# Substitutions in a Minibinder Against a Mucilaginibacter Response Regulator

The target was a response regulator from Mucilaginibacter, possibly a single domain of it.

Target sequence: MLKLNIFIVEDSPIIAAGLKHLVGRLGHTVVGISESYEDAIVQLELSNIDMVITDIMLSGEKNGIDTGAYIKKHFNIPVIYQSSITDTTIICDAMRTKPIAYLVKPVSRVELSTALLGVEAA

Starting binder sequence: QNKPRVVKEITPEEDGGYLLELVLTSPEGWQIILSKTIDEERAKEVEKMNQDELKKLFQEMLKEKQNQ

Backbone model:
Amino acid sequence: MLKLNIFIVEDSPIIAAGLKHLVGRLGHTVVGISESYEDAIVQLELSNIDMVITDIMLSGEKNGIDTGAYIKKHFNIPVIYQSSITDTTIICDAMRTKPIAYLVKPVSRVELSTALLGVEAA
Amino acid sequence: QNKPRVVKEITPEEDGGYLLELVLTSPEGWQIILSKTIDEERAKEVEKMNQDELKKLFQEMLKEKQNQ
């Protein structure tokens, strides 16, 4: 079993803690959590990260789709989106950044497990 | 075909129900993943679904998540 170092971008502490717990239950490690795009970029420069799980944030200067695009382009790290957004136009925009998967909140253990296996199979 | 398609998986749960997982996949490798618990009668129906029916079910499940 390949153990991944995963970074989380999520501004809700409760959701981030829940996601960290699920990642741990699946045998992987959360190496960091950021609440913003700006902090995430700094932290990704400082750490060895295999995968980023990010919310799609529509507030601030950049949203989570811009975050995912930047991470893919600048760091070449696989991205999983997790979001409460079900608008198909927004989902399609997110998919153009070529993430591994898009997960709809609330994210279940099975859904996260399947998405993480997609990284290994890719 | 180079079109997205829905892959289904149905597995028994400890409590007698079934976990339905639908994964909309693309030839490019991205996925949208939805799941929910269903009963045995529904599981039998889903096992028989063709791609058009699975895509409709996927859209219904996506809308259900929005309304939860």

All structures and effects on binding were computed predictions, and none was tested experimentally.

## Ile33Pro

Modeling placed Ile33Pro far above the starting sequence. The starting binder could not be positioned reliably on the target, whereas Pro33, in the binder's third strand, rested against target residues Leu103, Glu111 and Thr114. The compact ring may have suited this junction of a target strand and helix while restraining the binder's backbone. The variant became the parent sequence for the next substitution.

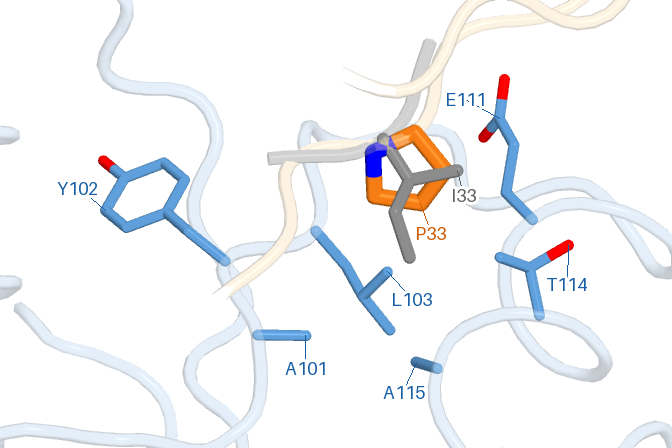
Ile33Pro, with the old side chain in gray, the new one in orange and target residues, including Leu103, Glu111 and Thr114, in blue. Only one of the repeated predictions is pictured each time, with dashes for its possible hydrogen bonds; the text counts only contacts that most of the models share.

## Gln31Lys

After Gln31Lys, the binder was predicted to hold the target more tightly than the parent sequence did. Both residues at this third-strand position formed backbone-to-backbone hydrogen bonds with target Ile100 and Tyr102, so the contacts did not explain the gain, although the added positive charge may have contributed. Lys31 was carried forward.

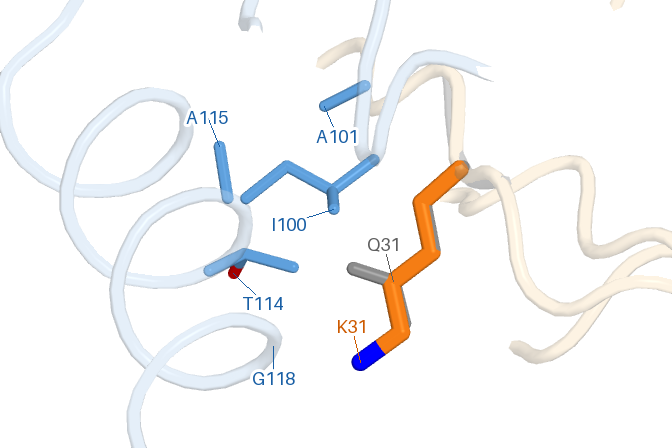
Gln31Lys beside target residues Ile100, Ala101, Thr114, Ala115 and Gly118.

## Ser35Thr

With Ser35Thr installed, the variant was expected to be a far inferior binder. Ser35, in the third strand, lay against target Glu111 and hydrogen-bonded to it and to target Ser108. Threonine kept the bonds to Glu111, including one involving backbone, and reached target Val110, but lost the bond to Ser108. Its extra methyl group may have displaced a closely fitted hydroxyl, and serine was retained.

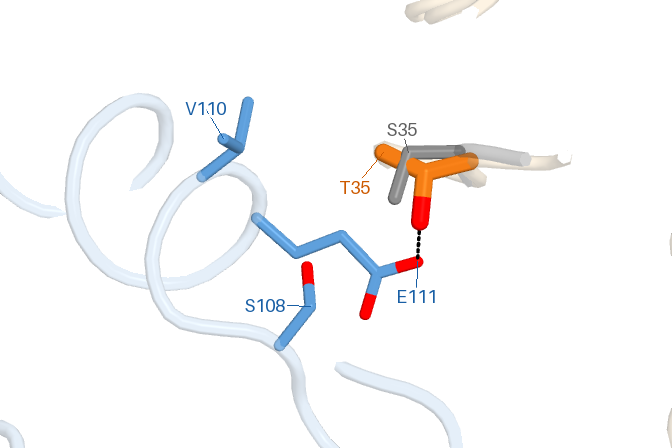
Ser35Thr with target residues Ser108, Val110 and Glu111.

## Leu34Val

Leu34Val ranked far below the parent sequence in the predictions. Leu34, also in the third strand, had made a hydrophobic contact with target Val104, and the variant had no dependable binding arrangement. Valine is shorter and branches closer to the backbone, so it plausibly could not fill the same space. Leucine was kept.

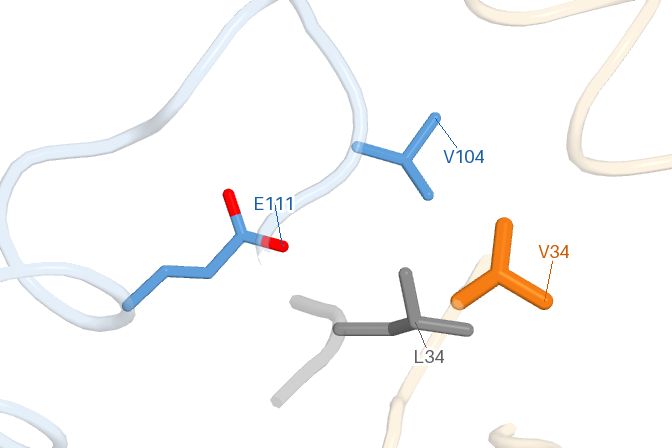
Leu34Val near target residues Val104 and Glu111.

## Gln66Gly

Following Gln66Gly, the modeled binder held on about as tightly as the parent sequence. Gln66, in the binder's second helix, had hydrogen-bonded to target Thr86, which glycine only grazed. That bond apparently added little, and the substitution was not adopted.

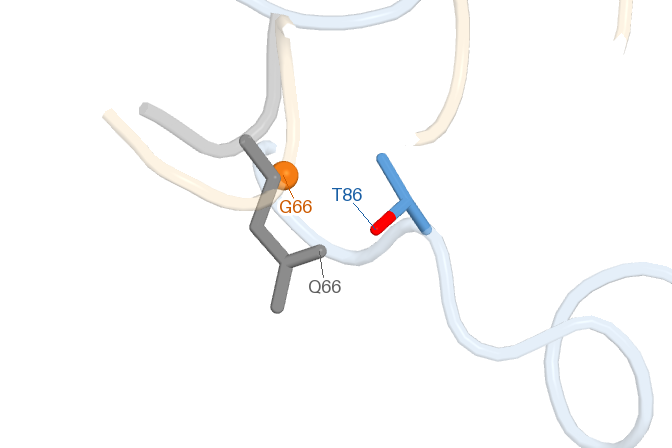
Gln66Gly next to target residue Thr86.

## Leu19Met

Leu19Met was predicted to yield an inferior binder. Leu19, in the binder's second strand, had leaned on Val110 in a target helix, whereas methionine made no lasting contact with the target. Both side chains are hydrophobic, which suggested that branched leucine fitted this spot better than a more flexible chain. Leu19 remained in place.

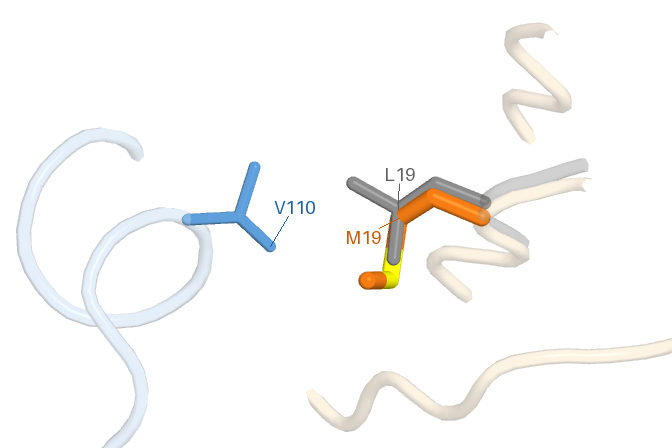
Leu19Met with target residue Val110.

## Glu21Leu

The calculations put Glu21Leu above the parent sequence. At this second-strand position, a hydrogen bond to target Thr114 gave way to nonpolar contact with target Val110. Covering the valine may have been worth more than a polar bond that competed with water, and removing a negative charge near target Glu111 may also have helped. Leu21 joined Pro33 and Lys31 in the parent sequence.

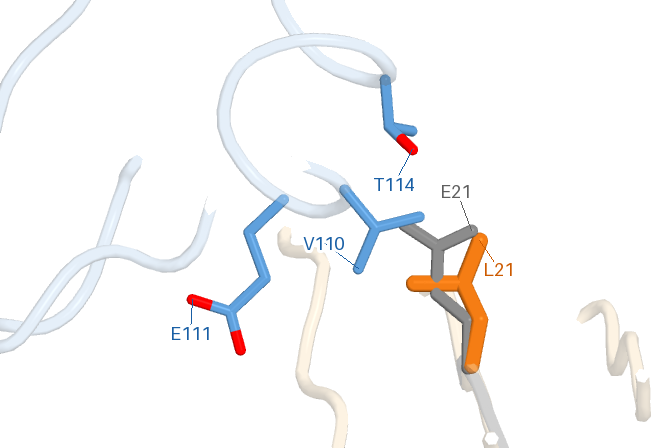
Glu21Leu alongside target residues Val110, Glu111 and Thr114.

## Lys31Tyr

After Lys31Tyr, the predicted hold on the target was looser than that of the parent sequence. Tyrosine preserved the backbone pairing with target Ile100 and Tyr102 and added contact with target Gly118, but binder Leu21 lost touch with target Val110. The ring may have shifted the binder, or the missing positive charge may have mattered. Lysine was retained.

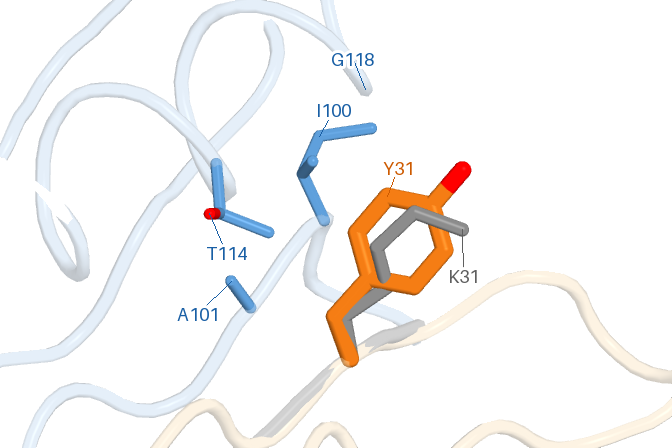
Lys31Tyr with target residues Ile100, Ala101, Thr114 and Gly118.

## Ser26Gly

The Ser26Gly variant was computed to be an equivalent binder. Neither residue at this second-strand position engaged the target consistently, so there was apparently no interaction to lose. The parent sequence stayed as it was.

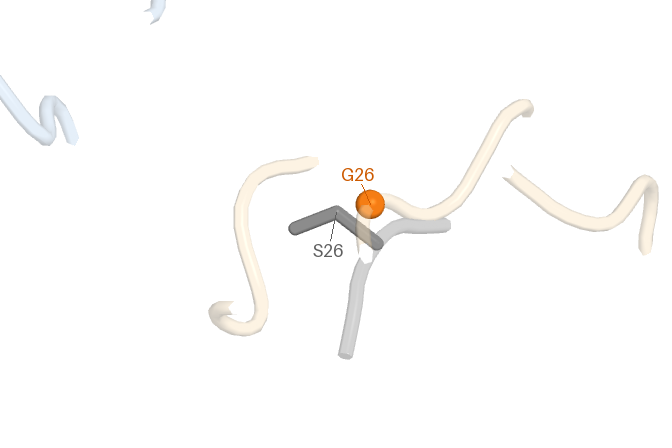
Ser26Gly, with no target residue close enough to be drawn.

## Asp39Thr

Modeling placed Asp39Thr level with the parent sequence. The position lay in a binder loop where neither aspartate nor threonine made persistent contact with the target, and its charge seemed unimportant. The substitution was set aside.

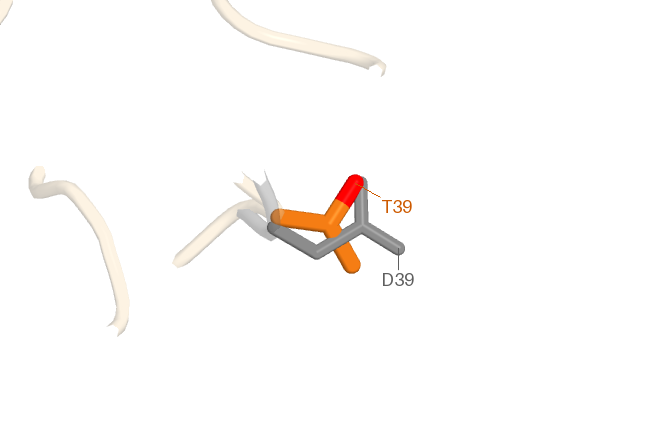
Asp39Thr, with no target residue near enough to appear.

## Lys65Met

With Lys65Met, the binder was expected to hold the target far more loosely than the parent sequence did. From the second helix, Lys65 had hydrogen-bonded to the backbone of target Val104 and Pro106, lain along Val104 and formed a salt bridge with target Glu111. Methionine preserved only the nonpolar contact with Val104. Because it resembles lysine's stem without the charged tip, the loss pointed to the amino group as the important part. Lys65 was kept.

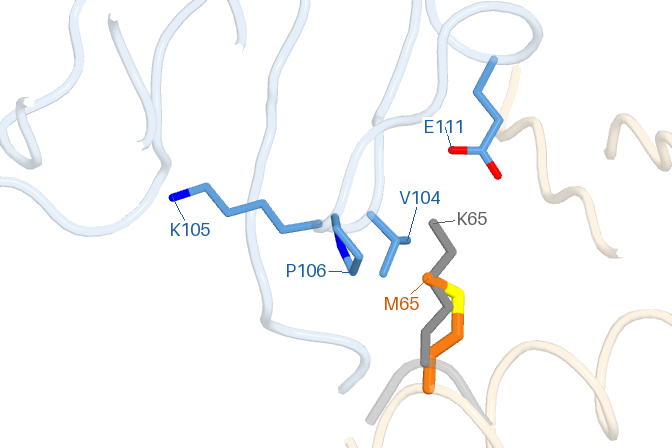
Lys65Met among target residues Val104, Lys105, Pro106 and Glu111.

## Glu9Lys

Installing Glu9Lys gave a binder predicted to match the parent sequence. Neither side chain at this first-strand position stayed in contact with the target. Binder Leu21 again lost touch with target Val110, here without evident cost, which cautioned against blaming that loss alone for the Lys31Tyr result. Glutamate was retained.

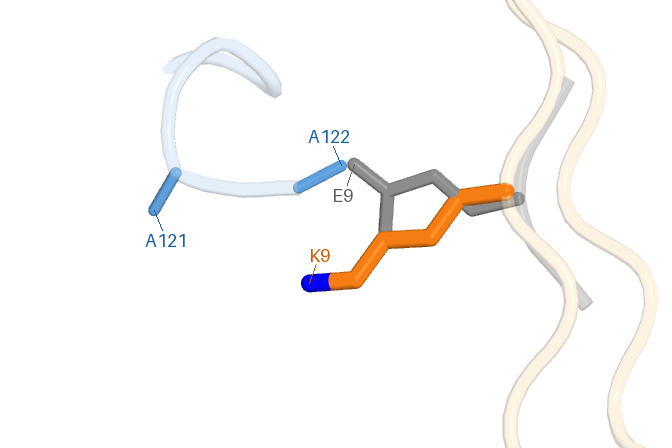
Glu9Lys with target residues Ala121 and Ala122.

## Gln66Ala

Gln66Ala ranked alongside the parent sequence in predicted binding. In the model of this parent sequence, Gln66 rested against target Thr86, and alanine did likewise. Together with the glycine variant, this suggested that the position needed little from its side chain. Alanine was not carried forward.

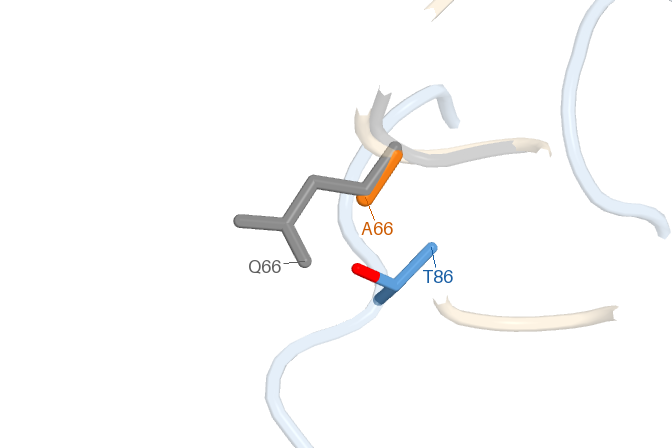
Gln66Ala beside target residue Thr86.

## Pro33His

After Pro33His, the computed hold on the target was far weaker than that of the parent sequence. Proline had nestled against target Leu103, Glu111 and Thr114, but with histidine the binder's placement became uncertain. The larger, polar ring probably did not fit the site, and proline was kept.

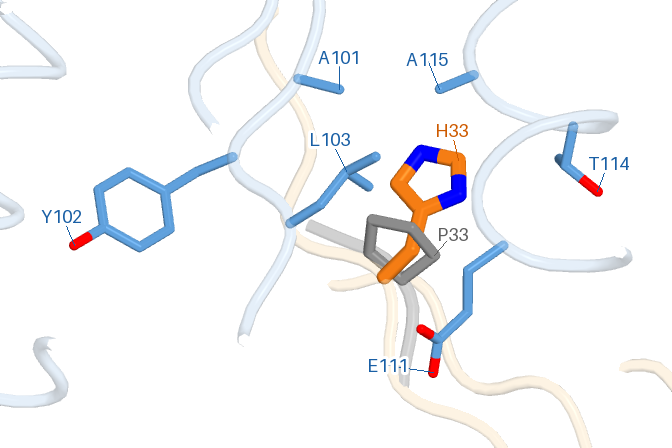
Pro33His with target residues including Leu103, Glu111 and Thr114.

## Lys31Arg

With Lys31Arg in place, the variant was expected to bind about as well as the parent sequence. Arginine maintained the backbone hydrogen bonds to target Ile100 and Tyr102, as had every residue examined here. Since it matched lysine while glutamine and tyrosine fell short, positive charge may have been favored, although no salt bridge appeared. Lysine remained.

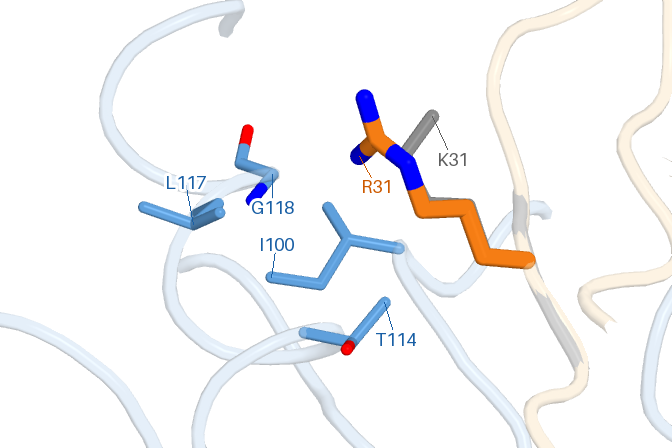
Lys31Arg near target residues Ile100, Thr114, Leu117 and Gly118.

## Pro33Tyr

The predictions placed Pro33Tyr far below the parent sequence. In place of proline's fit against target Leu103, Glu111 and Thr114, no reliable complex emerged, just as with isoleucine and histidine. Aliphatic, polar and aromatic residues had thus all fared poorly, implying a need for proline's small size, its backbone constraint or both. Proline was retained.

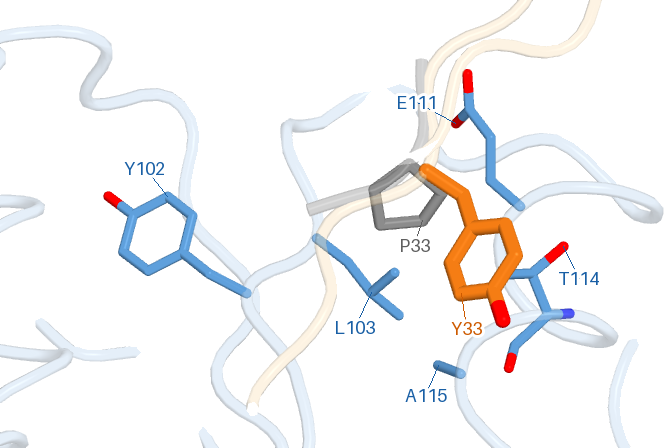
Pro33Tyr laid onto the parent sequence's pose, with target residues Tyr102, Leu103, Glu111, Thr114 and Ala115.

## Glu21Leu/Gln31Lys/Ile33Pro

The best design overall carried Glu21Leu/Gln31Lys/Ile33Pro. It was predicted to bind far better than the starting sequence, and its interface was modeled with confidence.

Final binder sequence: QNKPRVVKEITPEEDGGYLLLLVLTSPEGWKIPLSKTIDEERAKEVEKMNQDELKKLFQEMLKEKQNQ

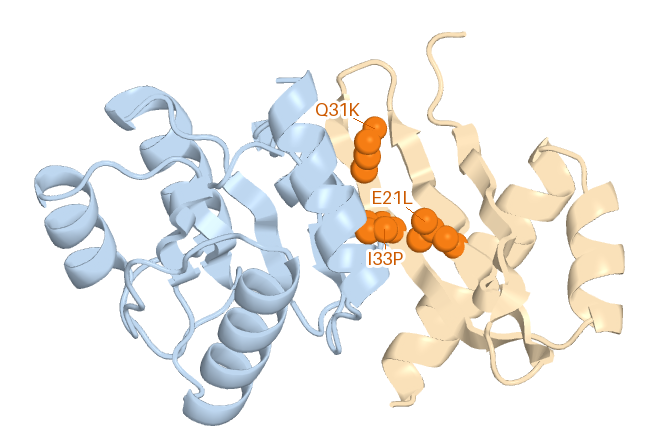
The final complex, with the target in pale blue, the binder in pale orange and the side chains that differ from the start as orange spheres.

The predictions favored an interface built around the binder's third strand. Position 31 paired through its backbone with target Ile100 and Tyr102 and did best as lysine or arginine. Proline at 33 fitted against target Leu103, Glu111 and Thr114, leucine at 34 covered target Val104, and serine at 35 bonded to target Ser108 and Glu111. Binder Trp30 and Ile32 contacted target Met95 and Tyr102, respectively, but were never varied.

Around this strand, the models favored leucines at binder positions 19 and 21 against target Val110, and lysine at 65 to reach target Glu111 and the backbone of Val104 and Pro106. Binder Val23 and Leu62, also unvaried, met target Thr114 and Thr86, respectively, while binder positions 9, 26, 39 and 66 tolerated the substitutions tried. The predictions argued against replacing binder Pro33, removing the charge at 65 or placing tyrosine at 31. They also disfavored the seemingly conservative Leu19Met, Leu34Val and Ser35Thr, suggesting that this target required a particular side-chain shape as well as suitable chemistry.